# Shaping a minibinder for a molybdopterin-dependent oxidoreductase

The binder covers a patch of two short helices and the neighbouring strands and loops, where exposed hydrophobic side chains lie among acidic and basic ones. This surface belongs to a molybdopterin-dependent oxidoreductase, possibly a single domain of it.

Target sequence: MTPNNERVEQSVVVEGATPVTIPSSLAAAGEVSSVQVRSRRIGFECASGDWIEDDWTGVPLADLVDAASMPETTTHVRVESADGYCACIPMVDLMGSLVALDAVERPASDFPRFVSSSVGGPRALKHVVAVEPLALDAGENREDYEELWFEED

The starting design is an 84-residue minibinder: MSLLRRIRRRVADAEIGDEVELEGATLTYNRVAGTVRFFTMRYGDRTFSMALADKAAAIRNDETDRVFRIDPDTPLEFDDLVDR

Computed backbone of the complex, before any changes:
């Protein structure tokens, strides 16, 4: 059997009082009893400025708040990438967000990917490894909890 | 007054489990996480899910998965949720 070198075999650990692990494959993710796999049409502007729009398949991030029993004080989630990047996402924006495991026109090597109809640019992280709750105070800036790649030239 | 402000006013005193009506929509307050309140909304024979924050809301059409994000300046109306 010829291995598929394009897909990263990376689980996503969703932190909370009852942590949930989302496997990297759709078949395995569909067997996790606390979540459902959904397909959504999502368009967003990526970090390059290009518009990406596709039919994404994965786990709605809003469902993971409940599944992992994130604290009631949670104001944001931090999405962390194996590449060393992280994005801080307000709770209100989770409704339009997925931890995507597949899409029609995207390379398998992108996944697991955070995608959102409410958030884009450098925050649409590839190779997601973790999602964790954050409780920011009113005077704090979400950007202080992020590490984002953007073009340096 | 924007849709966000009308919703926030209508549900200002709502408690979890309450069902309230606004402009032909029926809103059911399901839960809270942090400062974000979660509702089910029925309007125009459709069911929506809403996350309501202080200065923004996200409203998902449960049939199509389309998500509308609104702030105090967004000119969206209830009929737009069904028509789009």
């Amino acid at each position: 059997m010829t291995p598929n070198n394009e897909r990263v075999e990376q689980s996503v650990v969703v932190e909370g009082a009852t942590p949930v692990t989302i496997p990297s494959s759709l078949a395995a993710a569909g067997e996790v009893s606390s979540v459902q796999v959904r397909s959504r049409r999502i368009g967003f502007e990526c970090a390059s400025g290009d518009w990406i729009e596709d039919d994404w398949t994965g786990v709605p991030l809003a469902d993971l708040v409940d599944a992992a029993s994130m604290p009631e004080t949670t104001t944001h989630v931090r999405v962390e990438s194996a590449d060393g990047y992280c994005a801080c996402i307000p709770m209100v924006d989770l409704m339009g967000s997925l931890v995507a495991l597949d899409a029609v026109e995207r390379p398998a090597s992108d996944f697991p990917r955070f995608v959102s109809s409410s958030v884009g640019g450098p925050r649409a992280l590839k190779h997601v490894v973790a999602v964790e709750p954050l409780a920011l105070d009113a005077g704090e800036n979400r950007e202080d909890y992020e590490e984002l790649w953007f073009e340096e030239d | 007054m924007s849709l966000l402000r009308r919703i926030r006013r209508r549900v200002a005193d709502a408690e979890i489990g309450d069902e309230v009506e606004l402009e032909g929509a029926t809103l059911t307050y399901n839960r809270v996480a942090g400062t974000v309140r979660f509702f089910t909304m029925r309007y125009g024979d459709r069911t929506f899910s809403m996350a309501l924050a202080d200065k923004a809301a996200a409203i998902r059409n449960d049939e199509t998965d389309r998500v509308f994000r609104i702030d105090p300046d967004t000119p969206l109306e209830f009929d737009d949720l069904v028509d789009r």

All structures and binding outcomes here are computed, not measured. Each mutant is made from the working design, the best one so far, and compared with it.

## 1. Position 36

What does V to M at position 36 do to the binder?

The mutant underperforms in silico. V36, on the third strand, packs against the target's M91. Methionine keeps that contact and reaches V92, but the binder's S49, A51 and A53 lose their hold on M95 and V92. The longer side chain may prop the sheet away from this helix.

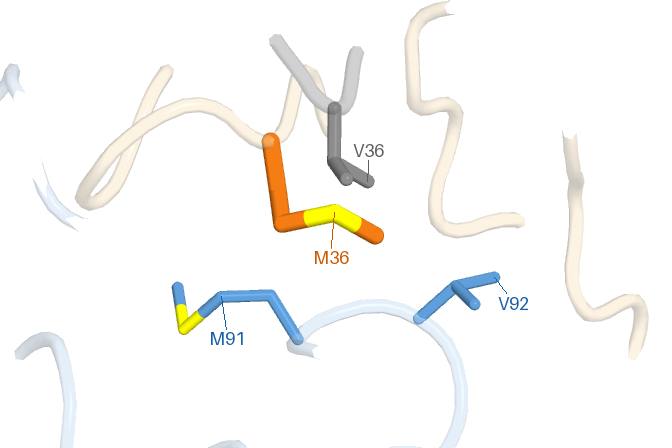
V to M at position 36 beside the target's M91 and V92, with the old side chain gray, the new one orange and target residues blue. Dashes in these pictures mark polar contacts in a single prediction; the text follows the consensus of the predictions, so the two can differ.

## 2. Position 69

How does the binder respond to R to V at position 69?

The modelled interface deteriorates sharply. R69, on the sixth strand, forms a salt bridge with the target's D93, and with valine the binder has no reliable placement. A short, uncharged side chain cannot replace that bridge, which probably explains the loss.

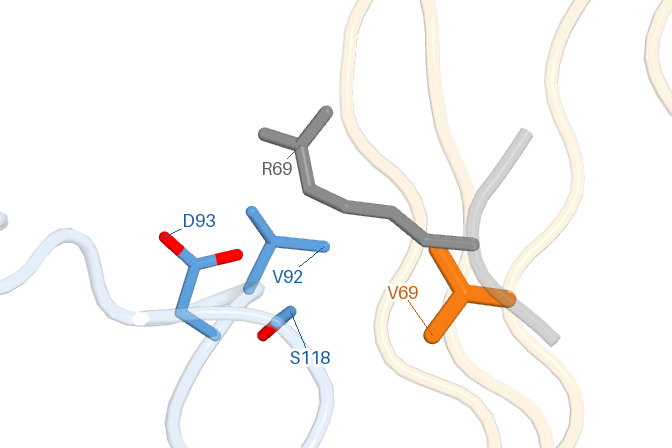
R to V at position 69, with the target's V92, D93 and S118.

## 3. Position 65

What follows from D to Y at position 65?

This substitution is predicted to be very damaging. D65, also on the sixth strand, lies against the target's R40 and pairs with its charge. The mutant's binding mode is uncertain, but a large neutral ring is plausibly a poor substitute for a compact carboxylate.

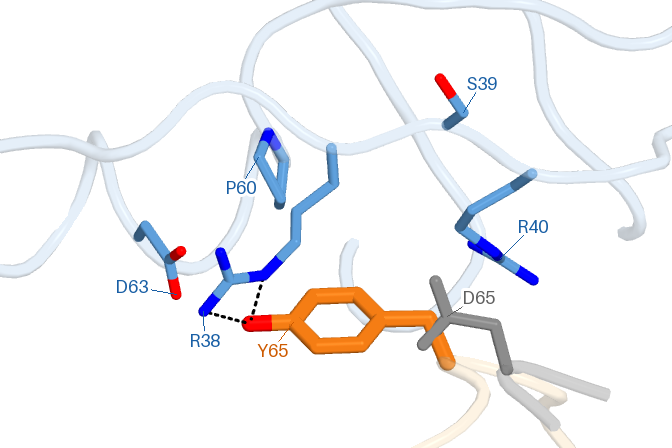
D to Y at position 65, with the target's R38, S39, R40, P60 and D63.

## 4. Position 51

How does A to K at position 51 fare?

It underperforms by a wide margin in silico. A51, on the fourth strand, rests its methyl group on the target's V92. With lysine, no convincing complex emerges, perhaps because a long, charged chain is hard to bury against a hydrophobic surface.

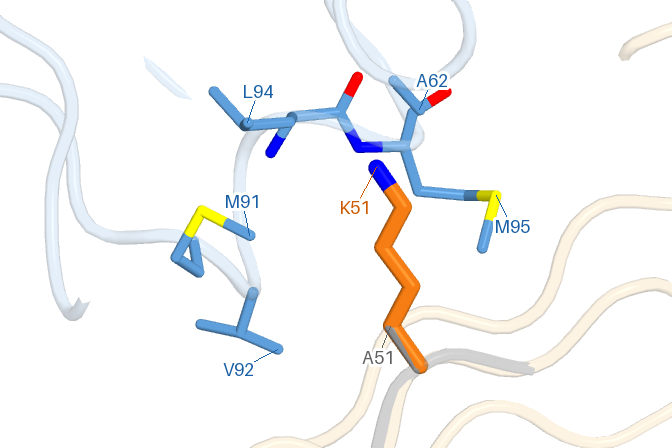
A to K at position 51, laid onto the earlier design's pose, with the target's A62, M91, V92, L94 and M95.

## 5. Positions 34 and 69

What happens with G to N at position 34 and R to K at position 69?

The modelled interface becomes much worse. Yet N34 keeps the loop's backbone hydrogen bond to the target's E72, and K69 still bridges to D93. The contacts do not explain the drop, and neither substitution can be singled out.

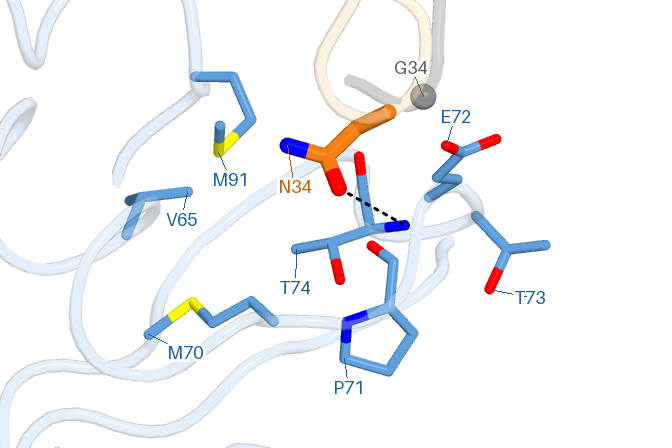
G to N at position 34, with the target's V65, M70, P71, E72, T73, T74 and M91.

## 6. Positions 31 and 58

What is the effect of R to K at position 31 with A to R at position 58?

The pair is predicted to be damaging. On the second strand, K31 keeps the salt bridge to the target's D66 but not arginine's packing. On the fifth, A58 touches the target's M95, and R58 adds V92 and a bridge to D93.

Meanwhile the binder's R69 loses its own bridge to D93 and V67 leaves G96, though A33 gains M91. The new arginine may simply displace an existing partner.

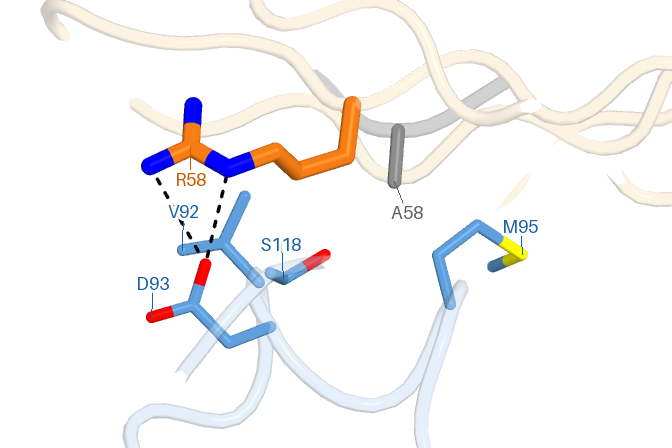
A to R at position 58, with the target's V92, D93, M95 and S118.

## 7. Positions 34 and 65

Where do G to D at position 34 and D to E at position 65 leave the binder?

The mutant heavily underperforms in silico. It has no dependable pose in which to check G34's bond to the target's E72 or D65's bridge to R40. Aspartate might repel E72 or strain a loop suited to glycine, and glutamate might be too long. Either could be responsible.

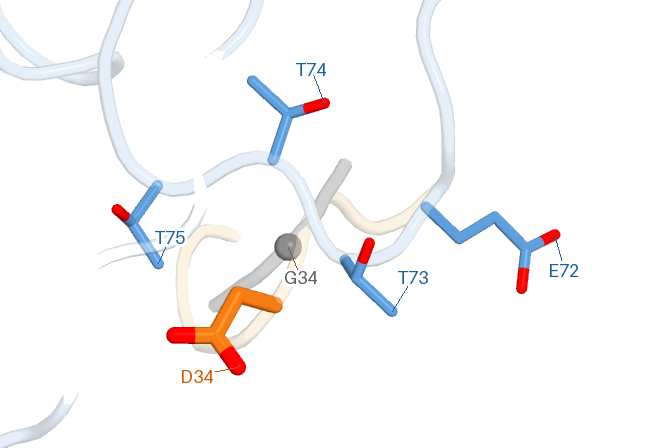
G to D at position 34, with the target's E72, T73, T74 and T75.

## 8. Positions 49 and 69

What comes of S to V at position 49 with R to K at position 69?

The modelled interface deteriorates. V49, on the fourth strand, touches the target's M95 as serine does, and K69 both packs and pairs with D93. However, the binder's A51 and A53 lose V92, suggesting that the sheet sits less snugly. This drop is smaller than in mutant 5, hinting that N34 contributes there.

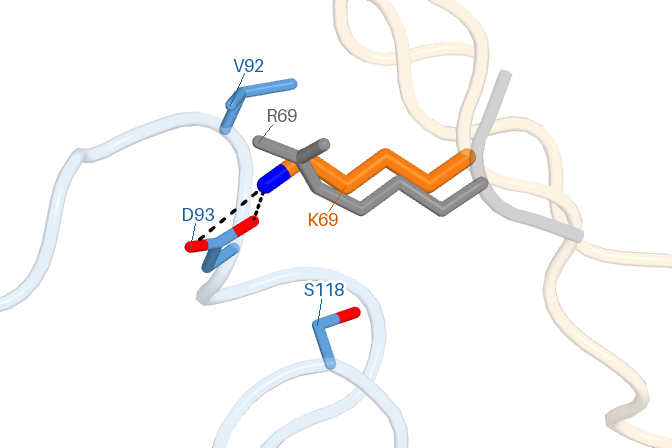
R to K at position 69, with the target's V92, D93 and S118.

## 9. Positions 32 and 53

How do V to L at position 32 and A to P at position 53 affect the design?

Together they are predicted to be severely damaging. V32, on the second strand, only grazes the target's E72, while A53 rests on V92 from a loop. The mutant cannot be placed with confidence. Proline may distort that loop, although leucine's part is unknown.

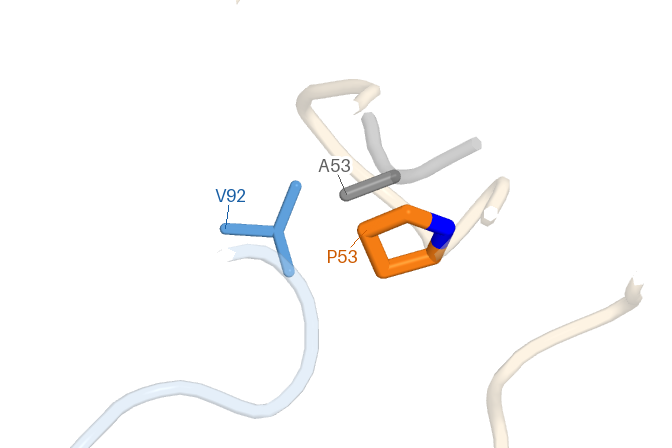
A to P at position 53, with the target's V92.

## 10. Position 60

What does R to Y at position 60 bring?

The mutant underperforms the working design in silico. R60, on the fifth strand, packs on the target's M95 but lies near the like-charged R40. Tyrosine removes that repulsion and touches both, while the binder's A58 gains V92 and R69 packs on D93.

However, the binder's D65 loses its bridge to R40, S49 leaves M95 and V67 leaves G96. Relieving one awkward pairing seems to cost more nearby.

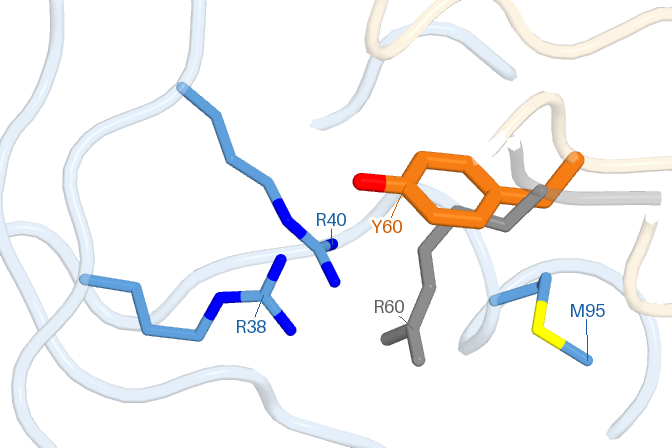
R to Y at position 60, with the target's R38, R40 and M95.

## 11. Position 58

What is the result of A to F at position 58?

The modelled interface deteriorates greatly. Alanine sits directly against the target's M95, whereas phenylalanine leaves the binder's position unresolved. An aromatic ring can suit methionine, but there is probably too little room here.

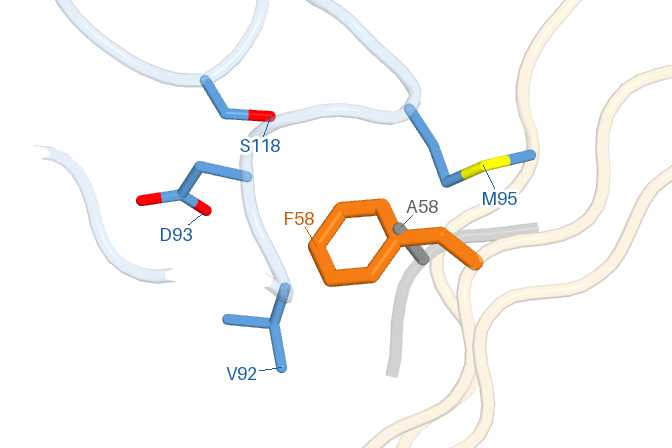
A to F at position 58, with the target's V92, D93, M95 and S118.

## 12. Position 58

And what of A to V at position 58?

This substitution is predicted to be highly damaging. Valine touches the target's V92 but gives up alanine's contact with M95. Together with the arginine and phenylalanine results, this suggests a space that fits a methyl group and little more.

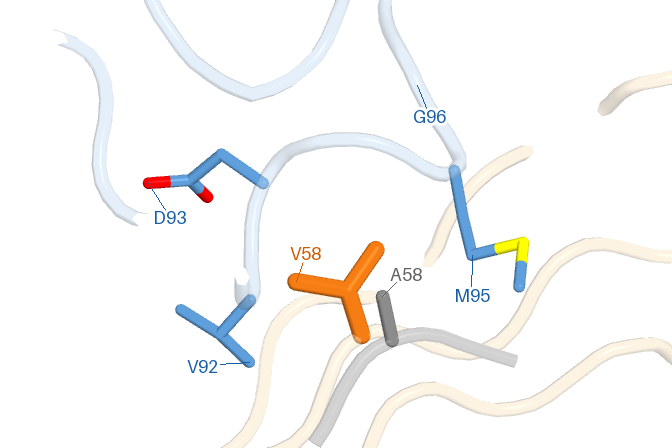
A to V at position 58, with the target's V92, D93, M95 and G96.

## 13. Position 33

What happens with A to L at position 33?

The mutant far outperforms the working design in silico and takes its place. A33, on the second strand, only brushes the target's E72, T74 and M91, while leucine packs against E72 and M91. The binder's R69 also gains S118, although F38 and S49 lose M95. The longer side chain appears to fill space that alanine leaves empty.

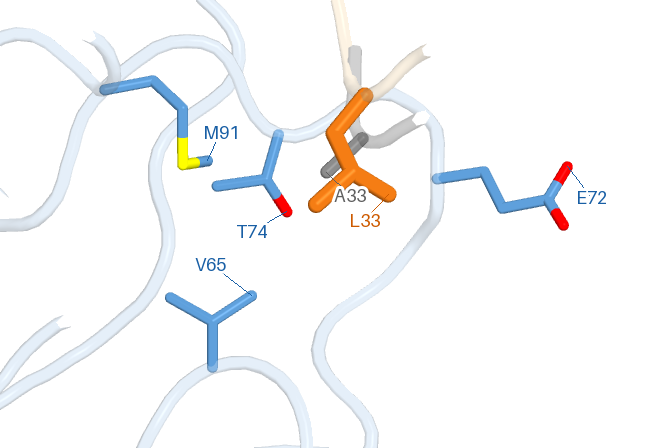
A to L at position 33, with the target's V65, E72, T74 and M91.

## 14. Positions 31 and 33

How does the design take R to K at position 31 and L to N at position 33?

The pair is predicted to be tolerated, with about the same outcome, so the working design stays. K31 preserves the bridge to the target's D66, and N33 keeps M91 while losing E72. Asparagine is polar but close to leucine in size, so reach may matter more here than hydrophobicity.

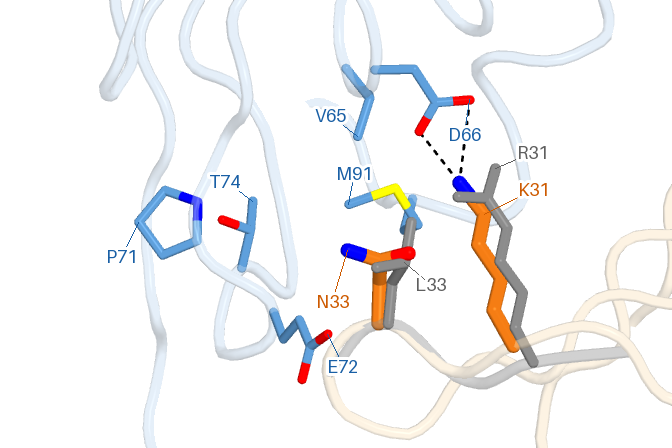
L to N at position 33 and R to K at position 31, with the target's V65, D66, P71, E72, T74 and M91.

## 15. Position 58

With L33 in place, what does A to V at position 58 do?

The mutant underperforms in silico. Alanine now touches both V92 and M95 of the target, and valine keeps only V92. The binder's V36 gains V92 and F38 gains L94 and M95, but V67 loses M95 and R69 loses S118. Again, extra bulk seems to unsettle the fit around M95.

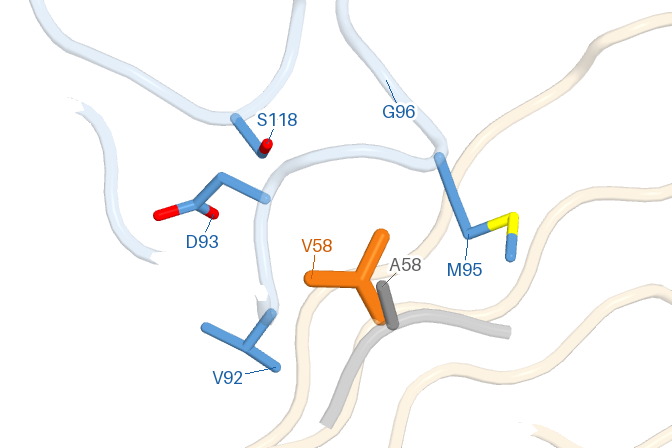
A to V at position 58, with the target's V92, D93, M95, G96 and S118.

## 16. Positions 36 and 84

What follows from V to A at position 36 and R to N at position 84?

The modelled interface improves, and this mutant becomes the working design. A36 still packs on the target's M91, while the binder's terminal residue 84 has no steady contact in either form. The binder's L33 moves from E72 and M91 to A62 and D66, R31 adds a bridge to D63, and G34 loses its bond to E72.

A smaller residue 36 may let the sheet settle differently, consistent with methionine's poor showing, but the two substitutions are not tested separately.

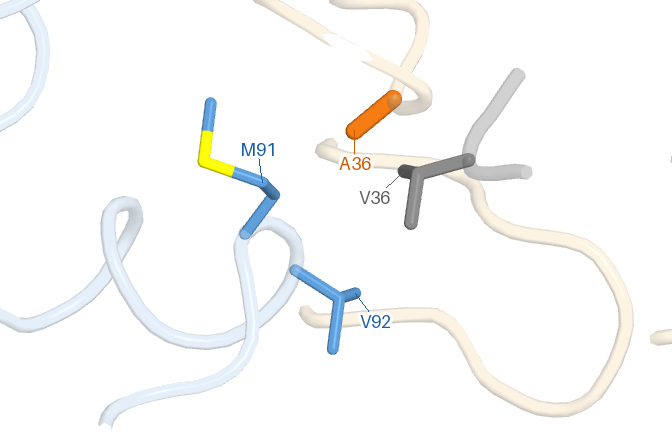
V to A at position 36, with the target's M91 and V92.

## 17. Position 49

How does S to V at position 49 fare alone?

It is predicted to be damaging. Serine touches the target's M95 in the working design, and so does valine, so the contacts offer no clear explanation. The result does suggest that V49 contributes to the decline of mutant 8.

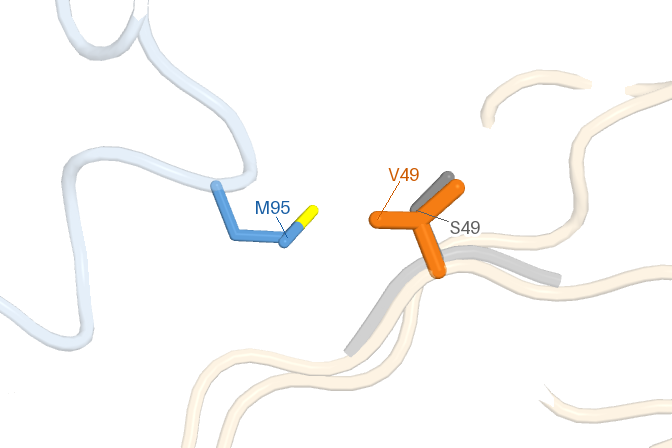
S to V at position 49, with the target's M95.

## 18. Positions 31 and 36

What is the effect of R to D at position 31 with A to V at position 36?

The modelled interface deteriorates steeply. The binder shifts, and D31 lands on the target's M95 in place of arginine's bridges to D63 and D66. V36 lacks alanine's steady contact with M91, L33 leaves D66, and the binder's T35 loses its hydrogen bonds to the backbone of the target's T74. Charge reversal beside these aspartates is a likely cause, though valine may contribute.

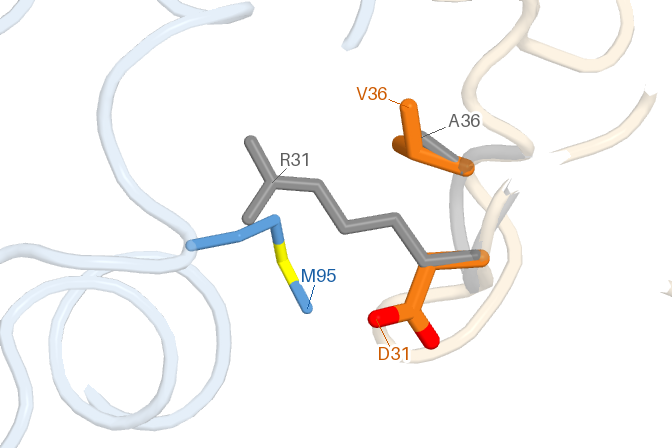
R to D at position 31 and A to V at position 36, with the target's M95 and the old binder laid onto the new pose.

## 19. Position 57

What does A to Q at position 57 do?

The mutant underperforms badly in silico. On the fifth strand, either residue only skims the target's V92. The binder's A56 gains V92 and R60 bonds to the backbone of M95, while F38 loses A62. These modest changes do not account for so large a drop.

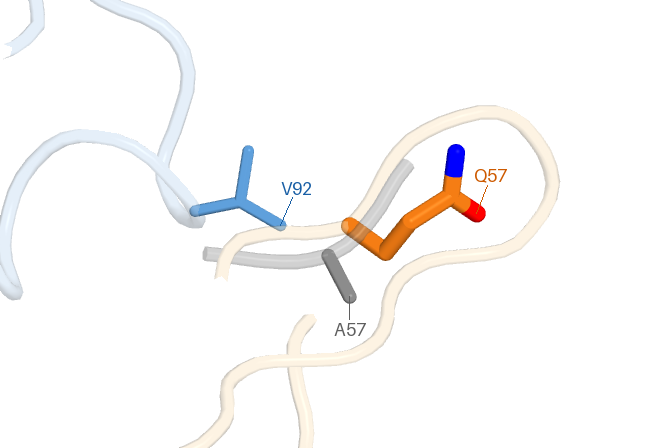
A to Q at position 57, with the target's V92.

## The final design

Mutant 16 is the best overall, carrying A to L at position 33, V to A at position 36 and R to N at position 84. It far outperforms the starting design in silico, and its interface is predicted with confidence.

Final sequence: MSLLRRIRRRVADAEIGDEVELEGATLTYNRVLGTARFFTMRYGDRTFSMALADKAAAIRNDETDRVFRIDPDTPLEFDDLVDN

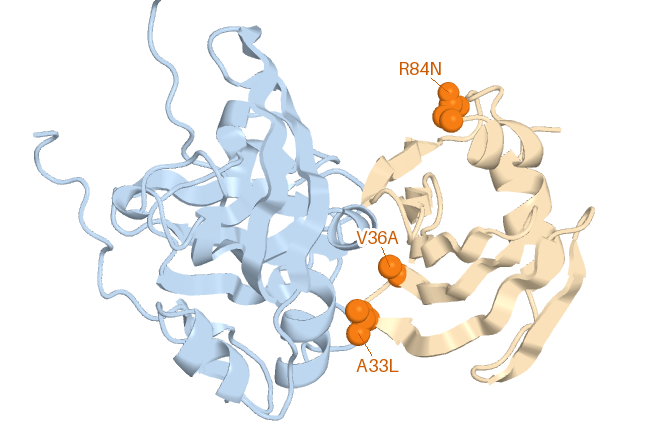
The whole final complex, with the target pale blue, the binder pale orange and side chains that differ from the start as orange spheres.

## What the target wants

The predictions favor small side chains over the target's M91, V92 and M95: alanine at binder positions 36, 51 and 58, and serine at 49. F38 contacts the target's A62 and M95. Position 33 benefits from more reach, with leucine against A62 and D66, though asparagine is tolerated alongside K31 in an earlier design.

Around this centre, the predictions favor a positive residue at 31 facing the target's D63 and D66, and arginine at 69 facing D93. Aspartate is preferred at 65, where it finally packs on R40 and R41 and bonds to the R41 backbone. R60 is worth keeping despite the nearby like charge, and T35 ties its loop to the backbone of the target's T74.

The models disfavor added bulk at binder positions 36, 49, 51, 57 and 58, and loss of charge at 65 or 69. Replacing G34, introducing P53 or making position 31 acidic also looks risky, although each is seen only in combination with another substitution.